Q: Which surface of the target, an MG284/MPN403 family protein from Ureaplasma, does this nanobody cover?

A: A mostly helical face, where charged side chains lie beside aromatic and aliphatic ones. Both the structures and the outcomes discussed here are computed predictions, with nothing measured.

Q: The target sequence is: MPVITPKVAQIRTIFQEYKKARHQLKALDIINEYSPSIATNVTQSIKWSKTLVEYTQIILNNMSREGSEILTHLYINEFQAKQLNYSPSSFYVKHKKAVDEFISLLNIYPSFAEKLFPNTPIIF

The starting nanobody, our first parent, is: QVQLQESGGGLVQAGGSLRLSCAASRSISSFNSMNWYRQPPGMQRELVATIFDEDLTFYADSVKGRFTISRDRARNTVYLQMNSLKPEDTGVYYCNARDWTGSKTEPVQYWGQGTQVTVSS

The predicted pose of the binder on its target:
């Protein structure tokens, strides 16, 4: 488990919200197959889910490939750090760099981040 | 299929301005986001600006404060106003749209053909 710092805690919450948004969108897809009229009533609640997913993907695509892969493996695919091909000391450095890079891009628009991730305080 | 057509590119002196347009063959209100990318000579395509359906915007650090993305829903057109242009802004600019119609798990992306922007010193 990576060391829990305020930035790491923020990242974990953001990717938890990302995964929840993807699950919501998948569930709506199933509901729409069985009952399209119910799916219409849910459309407003999924509006931010699509934007949250797209924004998170935009950030991941604009950071370094190595950093993006580390965050994806740990926080989206939920691999353990030992399943990544790094020594413990190398992992610590590269993980910190990836977290810092993600948060730096997120902080370009802090009011947008607050709207999408209201339960996550902005950390510089 | 969705057609995106960019226009407004050209040659401009450093410090100058250009406005790019992207006309869509389908209502732009049906896309969750519209985006501008650019590909500098010999480099990978990079994101420049995004506008979401909620009028929320995102800009790359390199263009923030100089570029503005906007849209006209009645004309199905997205714009990129580029001010204070630098030689580093030279590249092919692509319009992109993300569409969730037909899928609730992943968006489909549509790309325009691109328009050349050349900024001379």
């Amino acid at each position: 488990m990576p060391v829990i710092t305020p930035k790491v805690a923020q990242i974990r919450t953001i990717f938890q919200e990302y995964k929840k948004a993807r699950h919501q969108l998948k569930a709506l897809d199933i509901i729409n197959e069985y009952s399209p009229s119910i799916a219409t009533n849910v459309t407003q609640s999924i509006k931010w889910s699509k934007t949250l997913v797209e924004y998170t993907q935009i950030i991941l695509n604009n950071m370094s490939r190595e950093g993006s892969e580390i965050l994806t493996h740990l926080y989206i695919n939920e691999f353990q750090a030992k399943q990544l091909n790094y020594s413990p000391s190398s992992f610590y450095v590269k993980h910190k760099k990836a977290v810092d890079e993600f948060i730096s891009l997120l902080n370009i628009y802090p009011s947008f981040a607050e709207k999408l991730f209201p339960n996550t305080p902005i950390i510089f | 299929q969705v057609q995106l057509q960019e226009s407004g590119g050209g040659l401009v002196q450093a410090g100058g301005s250009l406005r790019l347009s992207c006309a869509a063959s389908r209502s732009i209100s049906s896309f969750n986001s519209m985006n501008w990318y650019r590909q500098p000579p010999g480099m990978q395509r990079e994101l420049v600006a995004t506008i979401f359906d909620e009028d929320l915007t995102f800009y790359a650090d390199s263009v923030k404060g100089r570029f503005t993305i906007s849209r006209d829903r009645a004309r199905n057109t997205v714009y990129l106003q580029m001010n204070s242009l630098k030689p580093e802004d030279t590249g092919v600019y692509y319009c992109n749209a993300r569409d969730w119609t037909g899928s609730k798990t992943e968006p489909v992306q549509y790309w325009g053909q691109g328009t050349q922007v050349t900024v001379s010193s």

Numbering runs sequentially along each chain, with no antibody scheme. Do D53W, L56Y and W100E together leave the binder's predicted affinity intact?

A: No, predicted affinity drops sharply, and the design has no reliable pose. In the parent, binder W100 in CDR3 lies against target L25, K50, V53 and E54, and hydrogen-bonds to that glutamate. A glutamate in its place would remove the broad ring and bring like charges together. In CDR2, binder L56 meets target W48 and F112, while binder D53 has no steady partner. Extra bulk at either could also contribute.

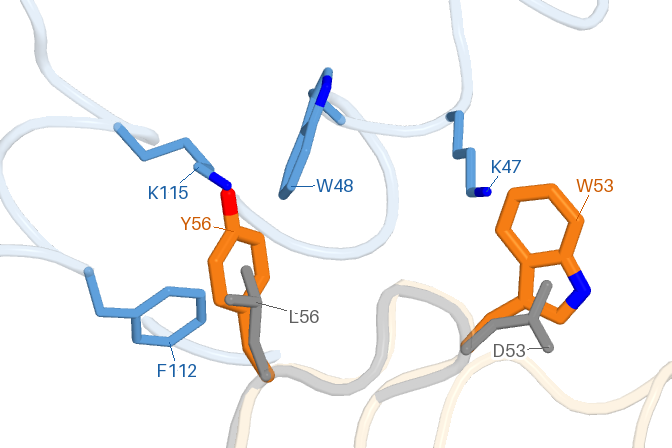
Binder edits L56Y and D53W on the parent's pose near target K47, W48, F112 and K115, with old side chains gray, new ones orange and target residues blue. These views use one predicted model apiece and draw its polar contacts as dashes; a bond that most other predictions lack is treated as absent in the text.

Q: Would a design with Y59F and E106T be preferred over the parent?

A: No, the parent is predicted to bind far better, and the variant cannot be placed with confidence. Binder Y59 in CDR2 touches target Y109 and hydrogen-bonds to it through the backbone, which phenylalanine could still do. Binder E106 in CDR3 forms a salt bridge with target R22, which threonine cannot. That makes E106T the likelier cause, though it is not tested alone.

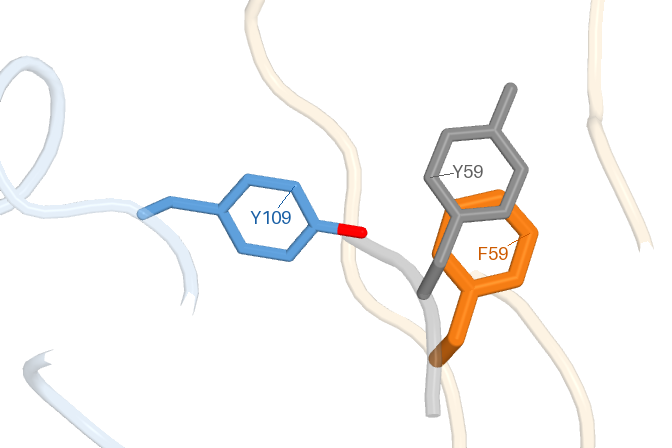
Binder edit Y59F beside target Y109.

Q: Is F52K predicted to be beneficial, detrimental or neutral?

A: Strongly detrimental, with no dependable pose. Binder F52 in CDR2 rests among target T51, E54, Y55 and F112. Lysine might seem a partner for that glutamate, but it probably cannot replace a flat, nonpolar ring in such a sheltered spot.

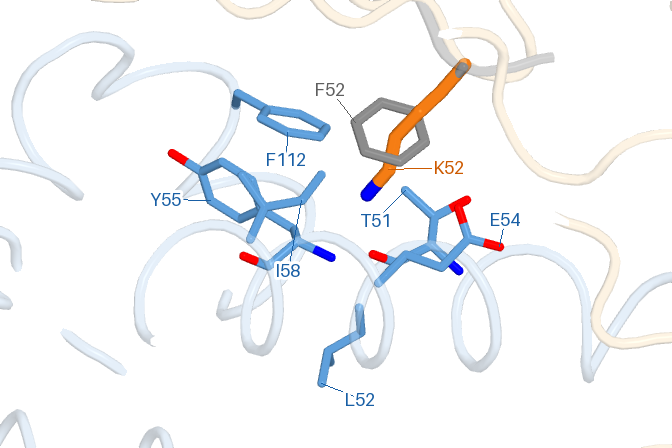
Binder edit F52K on the parent's pose, among target T51, L52, E54, Y55, I58 and F112.

Q: Do L56I and Y59R reduce how well the binder holds the target?

A: No, the predicted hold is about the same, so the parent stays. Binder I56 keeps target W48 and F112 and adds Y55 and K115, while binder R59 still touches and hydrogen-bonds to target Y109. Binder D53 gains a salt bridge with target K47, but binder N32 loses its hydrogen bond to target T51, and binder F52 loses target F112. The gains and losses may cancel.

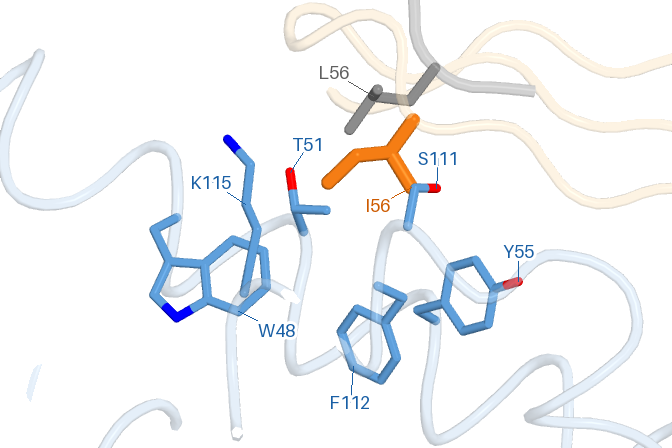
Binder edit L56I among target W48, T51, Y55, S111, F112 and K115.

Q: Should L56I with T105S be considered a gain-of-binding design?

A: Yes, it gains predicted binding and becomes the parent. Binder I56 now reaches target Y55, S111 and K115 as well as W48 and F112, suggesting that its branched shape suits this aromatic patch. Binder D53 again pairs with target K47, and the backbone of binder T57 bonds to target Y55. In CDR3, binder S105 gives up the threonine's contact with target K26. Since L56I brings no net gain alongside Y59R, it cannot take sole credit.

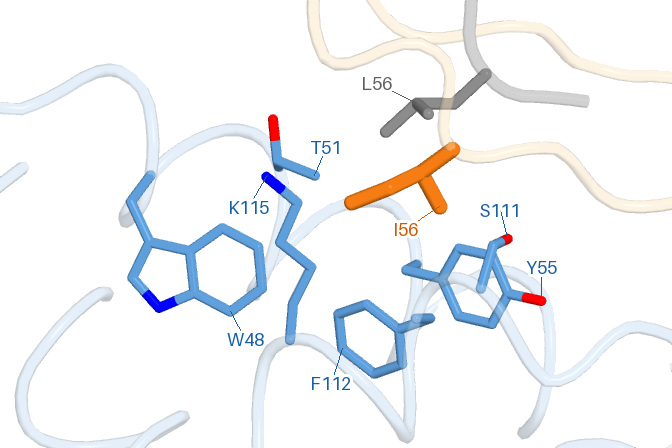
Binder edit L56I with target W48, T51, Y55, S111, F112 and K115 around it.

Q: Do N32E, K104R and P107K together raise, lower or preserve binding?

A: They greatly lower predicted binding, leaving no trustworthy pose. Binder N32 in CDR1 touches target K50 and hydrogen-bonds to target E54, so a glutamate there may be repelled by the latter. In CDR3, binder K104 only grazes target D29 and binder P107 has no steady contact, but replacing a proline could alter the loop's shape.

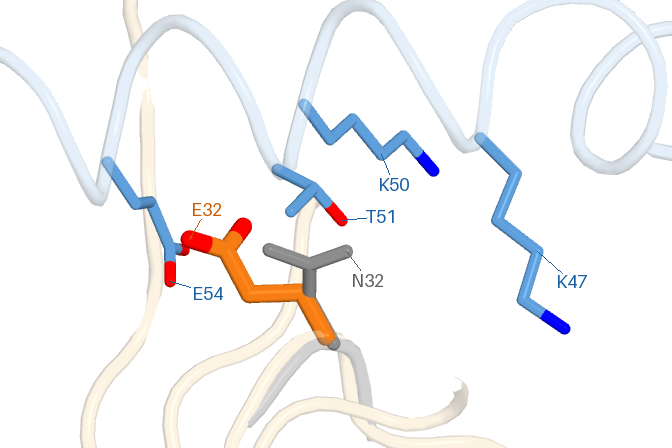
Binder edit N32E on the parent's pose, near target K47, K50, T51 and E54.

Q: Does I56S leave affinity intact?

A: No, predicted affinity falls steeply and the placement becomes uncertain. Binder I56 fills the space among target W48, Y55, S111, F112 and K115. Serine is small and polar, and probably leaves those rings without a nonpolar partner.

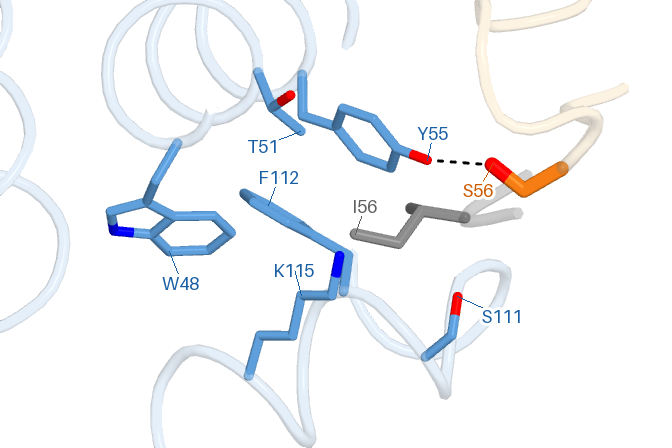
Binder edit I56S amid target W48, T51, Y55, S111, F112 and K115.

Q: Would a design with N32S, I56K and S103D be preferred over the parent?

A: No, the parent is predicted to bind better, and the variant adopts a different pose. Binder K56 has no steady contact where isoleucine met the aromatic patch. Binder S32 merely brushes target K26, without the asparagine's bond to target E54, and binder position 103 moves from near target D29 to Q57. A charge at binder position 56 plausibly suits that patch poorly, though all the edits may contribute.

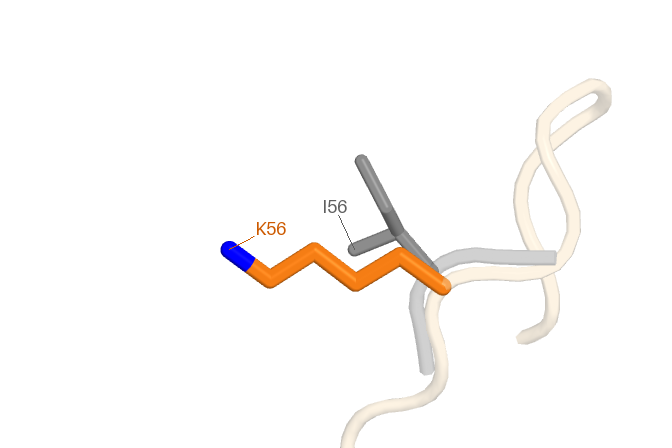
Binder edit I56K, with the parent laid onto the variant's pose and no target residue near enough to draw.

Q: Which label fits Y59G, R98S and G102S together: beneficial, detrimental or neutral?

A: Beneficial in the prediction, so all three carry forward. In CDR3, binder R98 only skims target E54, whereas S98 hydrogen-bonds to it. Binder G59 trades the tyrosine's contact with target Y109 for a faint touch on I108 and Y109, and binder position 102 still has no steady partner. Nearby, binder S103 bonds to target D29, and binder K104 and S105 reach target L28 and L25. CDR3 may be seated better, but no single edit is shown to be responsible.

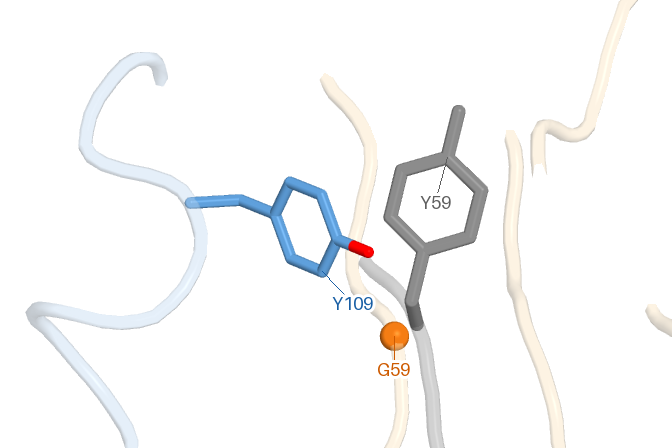
Binder edit Y59G next to target Y109.

Q: Do T50V, F52M and S103D reduce the binder's hold?

A: Yes, the predicted hold is much reduced. In CDR2, binder V50 touches target I58 just as threonine does, but binder M52 keeps only target E54 and Y55, losing the phenylalanine's contacts with T51 and I58. Binder D103 loses the serine's hydrogen bond to target D29 and sets one acid near another. Either loss could matter.

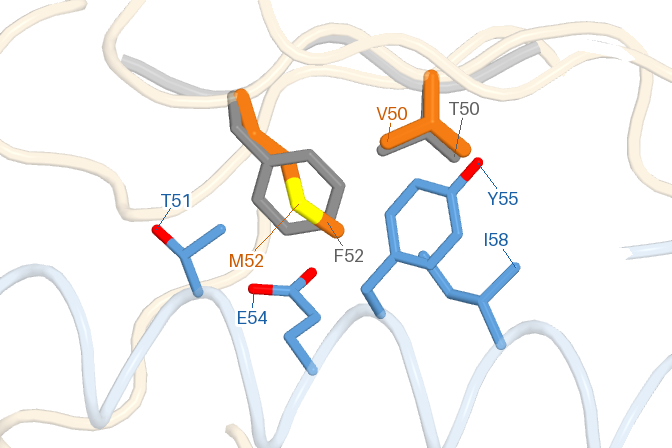
Binder edits F52M and T50V near target T51, E54, Y55 and I58.

Q: Should T57K count as a gain-of-binding edit?

A: Yes, it gains predicted binding and joins the parent. Binder K57 in CDR2 keeps the backbone hydrogen bond to target Y55, adds one to target S111, and lies against target Y109. Binder F58 also reaches target L105. No salt bridge appears for the lysine, so its long side chain and the settling of the backbone may matter more than its charge.

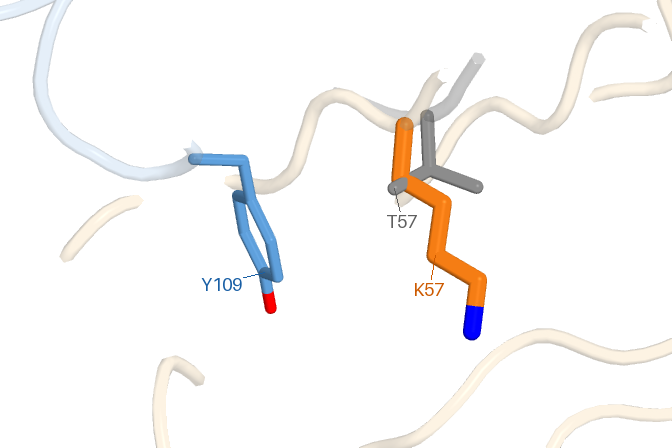
Binder edit T57K alongside target Y109.

Q: Do G59Y and S98R raise, lower or preserve binding?

A: They roughly preserve predicted binding, and the parent stays. Binder Y59 regains contact with target Y109, while binder R98 rests against target E54 without the serine's hydrogen bond. Binder K64 loses its bond to the backbone of target I108, but binder I56 picks up target W48. Restoring both original residues costs little here, so the glycine and serine do not look essential.

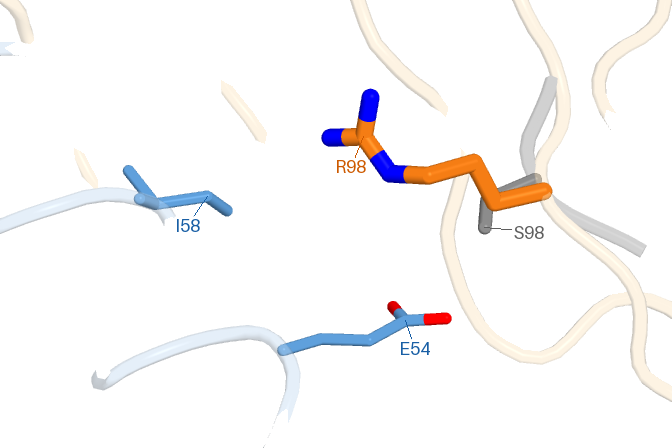
Binder edit S98R near target E54 and I58.

Q: Does F52Y leave affinity intact?

A: No, predicted affinity drops heavily. Binder Y52 still meets target T51, E54 and Y55 but loses I58. Binder I56 loses target K115 while gaining W48, and hydrogen bonds from binder K64 and the S105 backbone to the target disappear. The only addition is a hydroxyl, so the site seems too snug or too nonpolar for it.

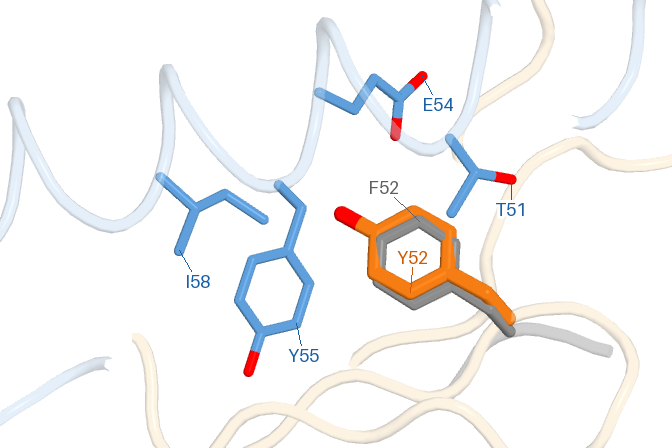
Binder edit F52Y among target T51, E54, Y55 and I58.

Q: Would a design with S33E and E54D be preferred over the parent?

A: No, the parent is predicted to bind far better. Its CDR1 residue S33 hydrogen-bonds to target E54, and its own E54, in CDR2, forms a salt bridge with target K115. The variant shifts to another pose, with binder E33 against target S87, P88 and S89, and binder D54 without a steady partner. Repulsion from target E54 and the aspartate's shorter reach are both plausible causes.

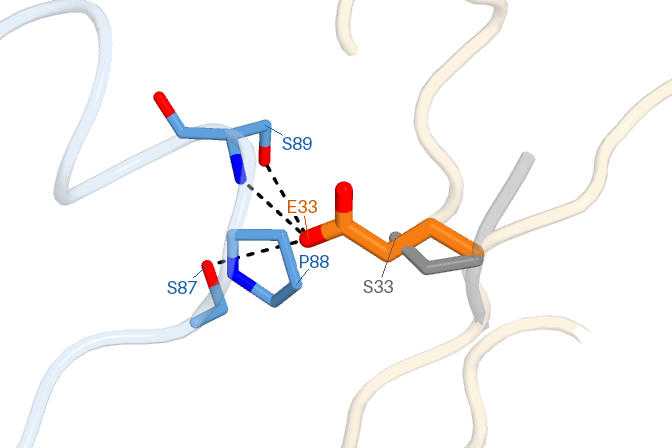
Binder edit S33E near target S87, P88 and S89, with the parent laid onto the variant's pose.

Q: Is S102G beneficial, detrimental or neutral?

A: Neutral in the prediction, so the parent keeps serine. Neither residue at this CDR3 position makes steady contact with the target. Small shifts elsewhere, such as binder K104 gaining target L25 and binder K64 losing its bond to target I108, have little net effect.

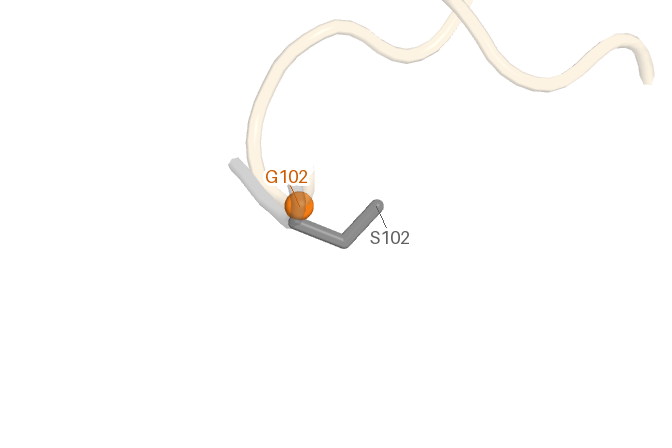
Binder edit S102G, with no target residue near enough to draw.

Q: Do N32D, F52G and S98V reduce the binder's hold?

A: Yes, the predicted hold is greatly reduced, and no credible pose emerges. In the parent, all three residues touch target E54. Aspartate would put a like charge beside it, valine cannot make the serine's hydrogen bond, and glycine removes the ring that also meets target T51, Y55 and I58. Their separate shares are unknown.

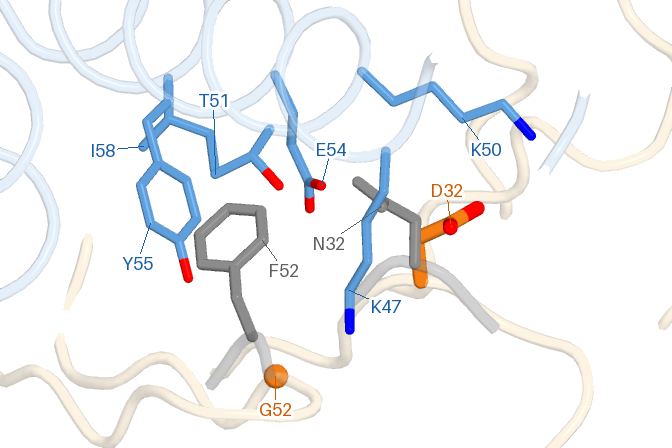
Binder edits N32D and F52G near target K47, K50, T51, E54, Y55 and I58.

Q: Which design comes out best overall?

A: The one carrying L56I, T57K, Y59G, R98S, G102S and T105S. It is predicted to bind far better than the starting nanobody, with a confidently modelled interface.

Its sequence is: QVQLQESGGGLVQAGGSLRLSCAASRSISSFNSMNWYRQPPGMQRELVATIFDEDIKFGADSVKGRFTISRDRARNTVYLQMNSLKPEDTGVYYCNASDWTSSKSEPVQYWGQGTQVTVSS

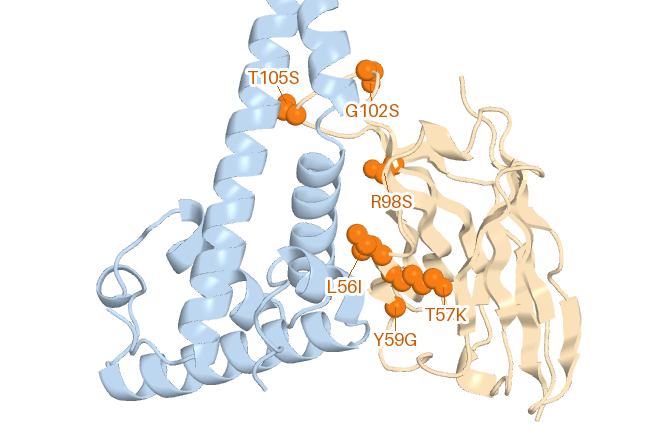
The final complex, with the target pale blue, the binder pale orange and side chains that differ from the start as orange spheres.

Q: What does this target want from a binder?

A: The predictions favor a nonpolar CDR2 core: phenylalanine at binder position 52 against target T51, Y55 and I58, and isoleucine or leucine at 56 by target F112. Lysine at binder position 57, lying along target Y109, improves predicted binding on its own.

Around target E54, the favored design offers uncharged hydrogen-bonding partners from binder N32, S33, S98 and W100, whose ring also covers target L25, K50 and V53. Binder S103 and S105 bond to target D29, and binder D53, E54 and E106 pair with target K47, K115 and R22. Support for these comes from contacts and combined edits, so it is less direct. Binder positions 59, 98 and 102 tolerate variation.

The predictions disfavor replacing binder F52, even with tyrosine, and putting a small polar or charged residue at binder position 56. Designs that add acids facing target E54 or D29 also fare poorly, though always with other edits present.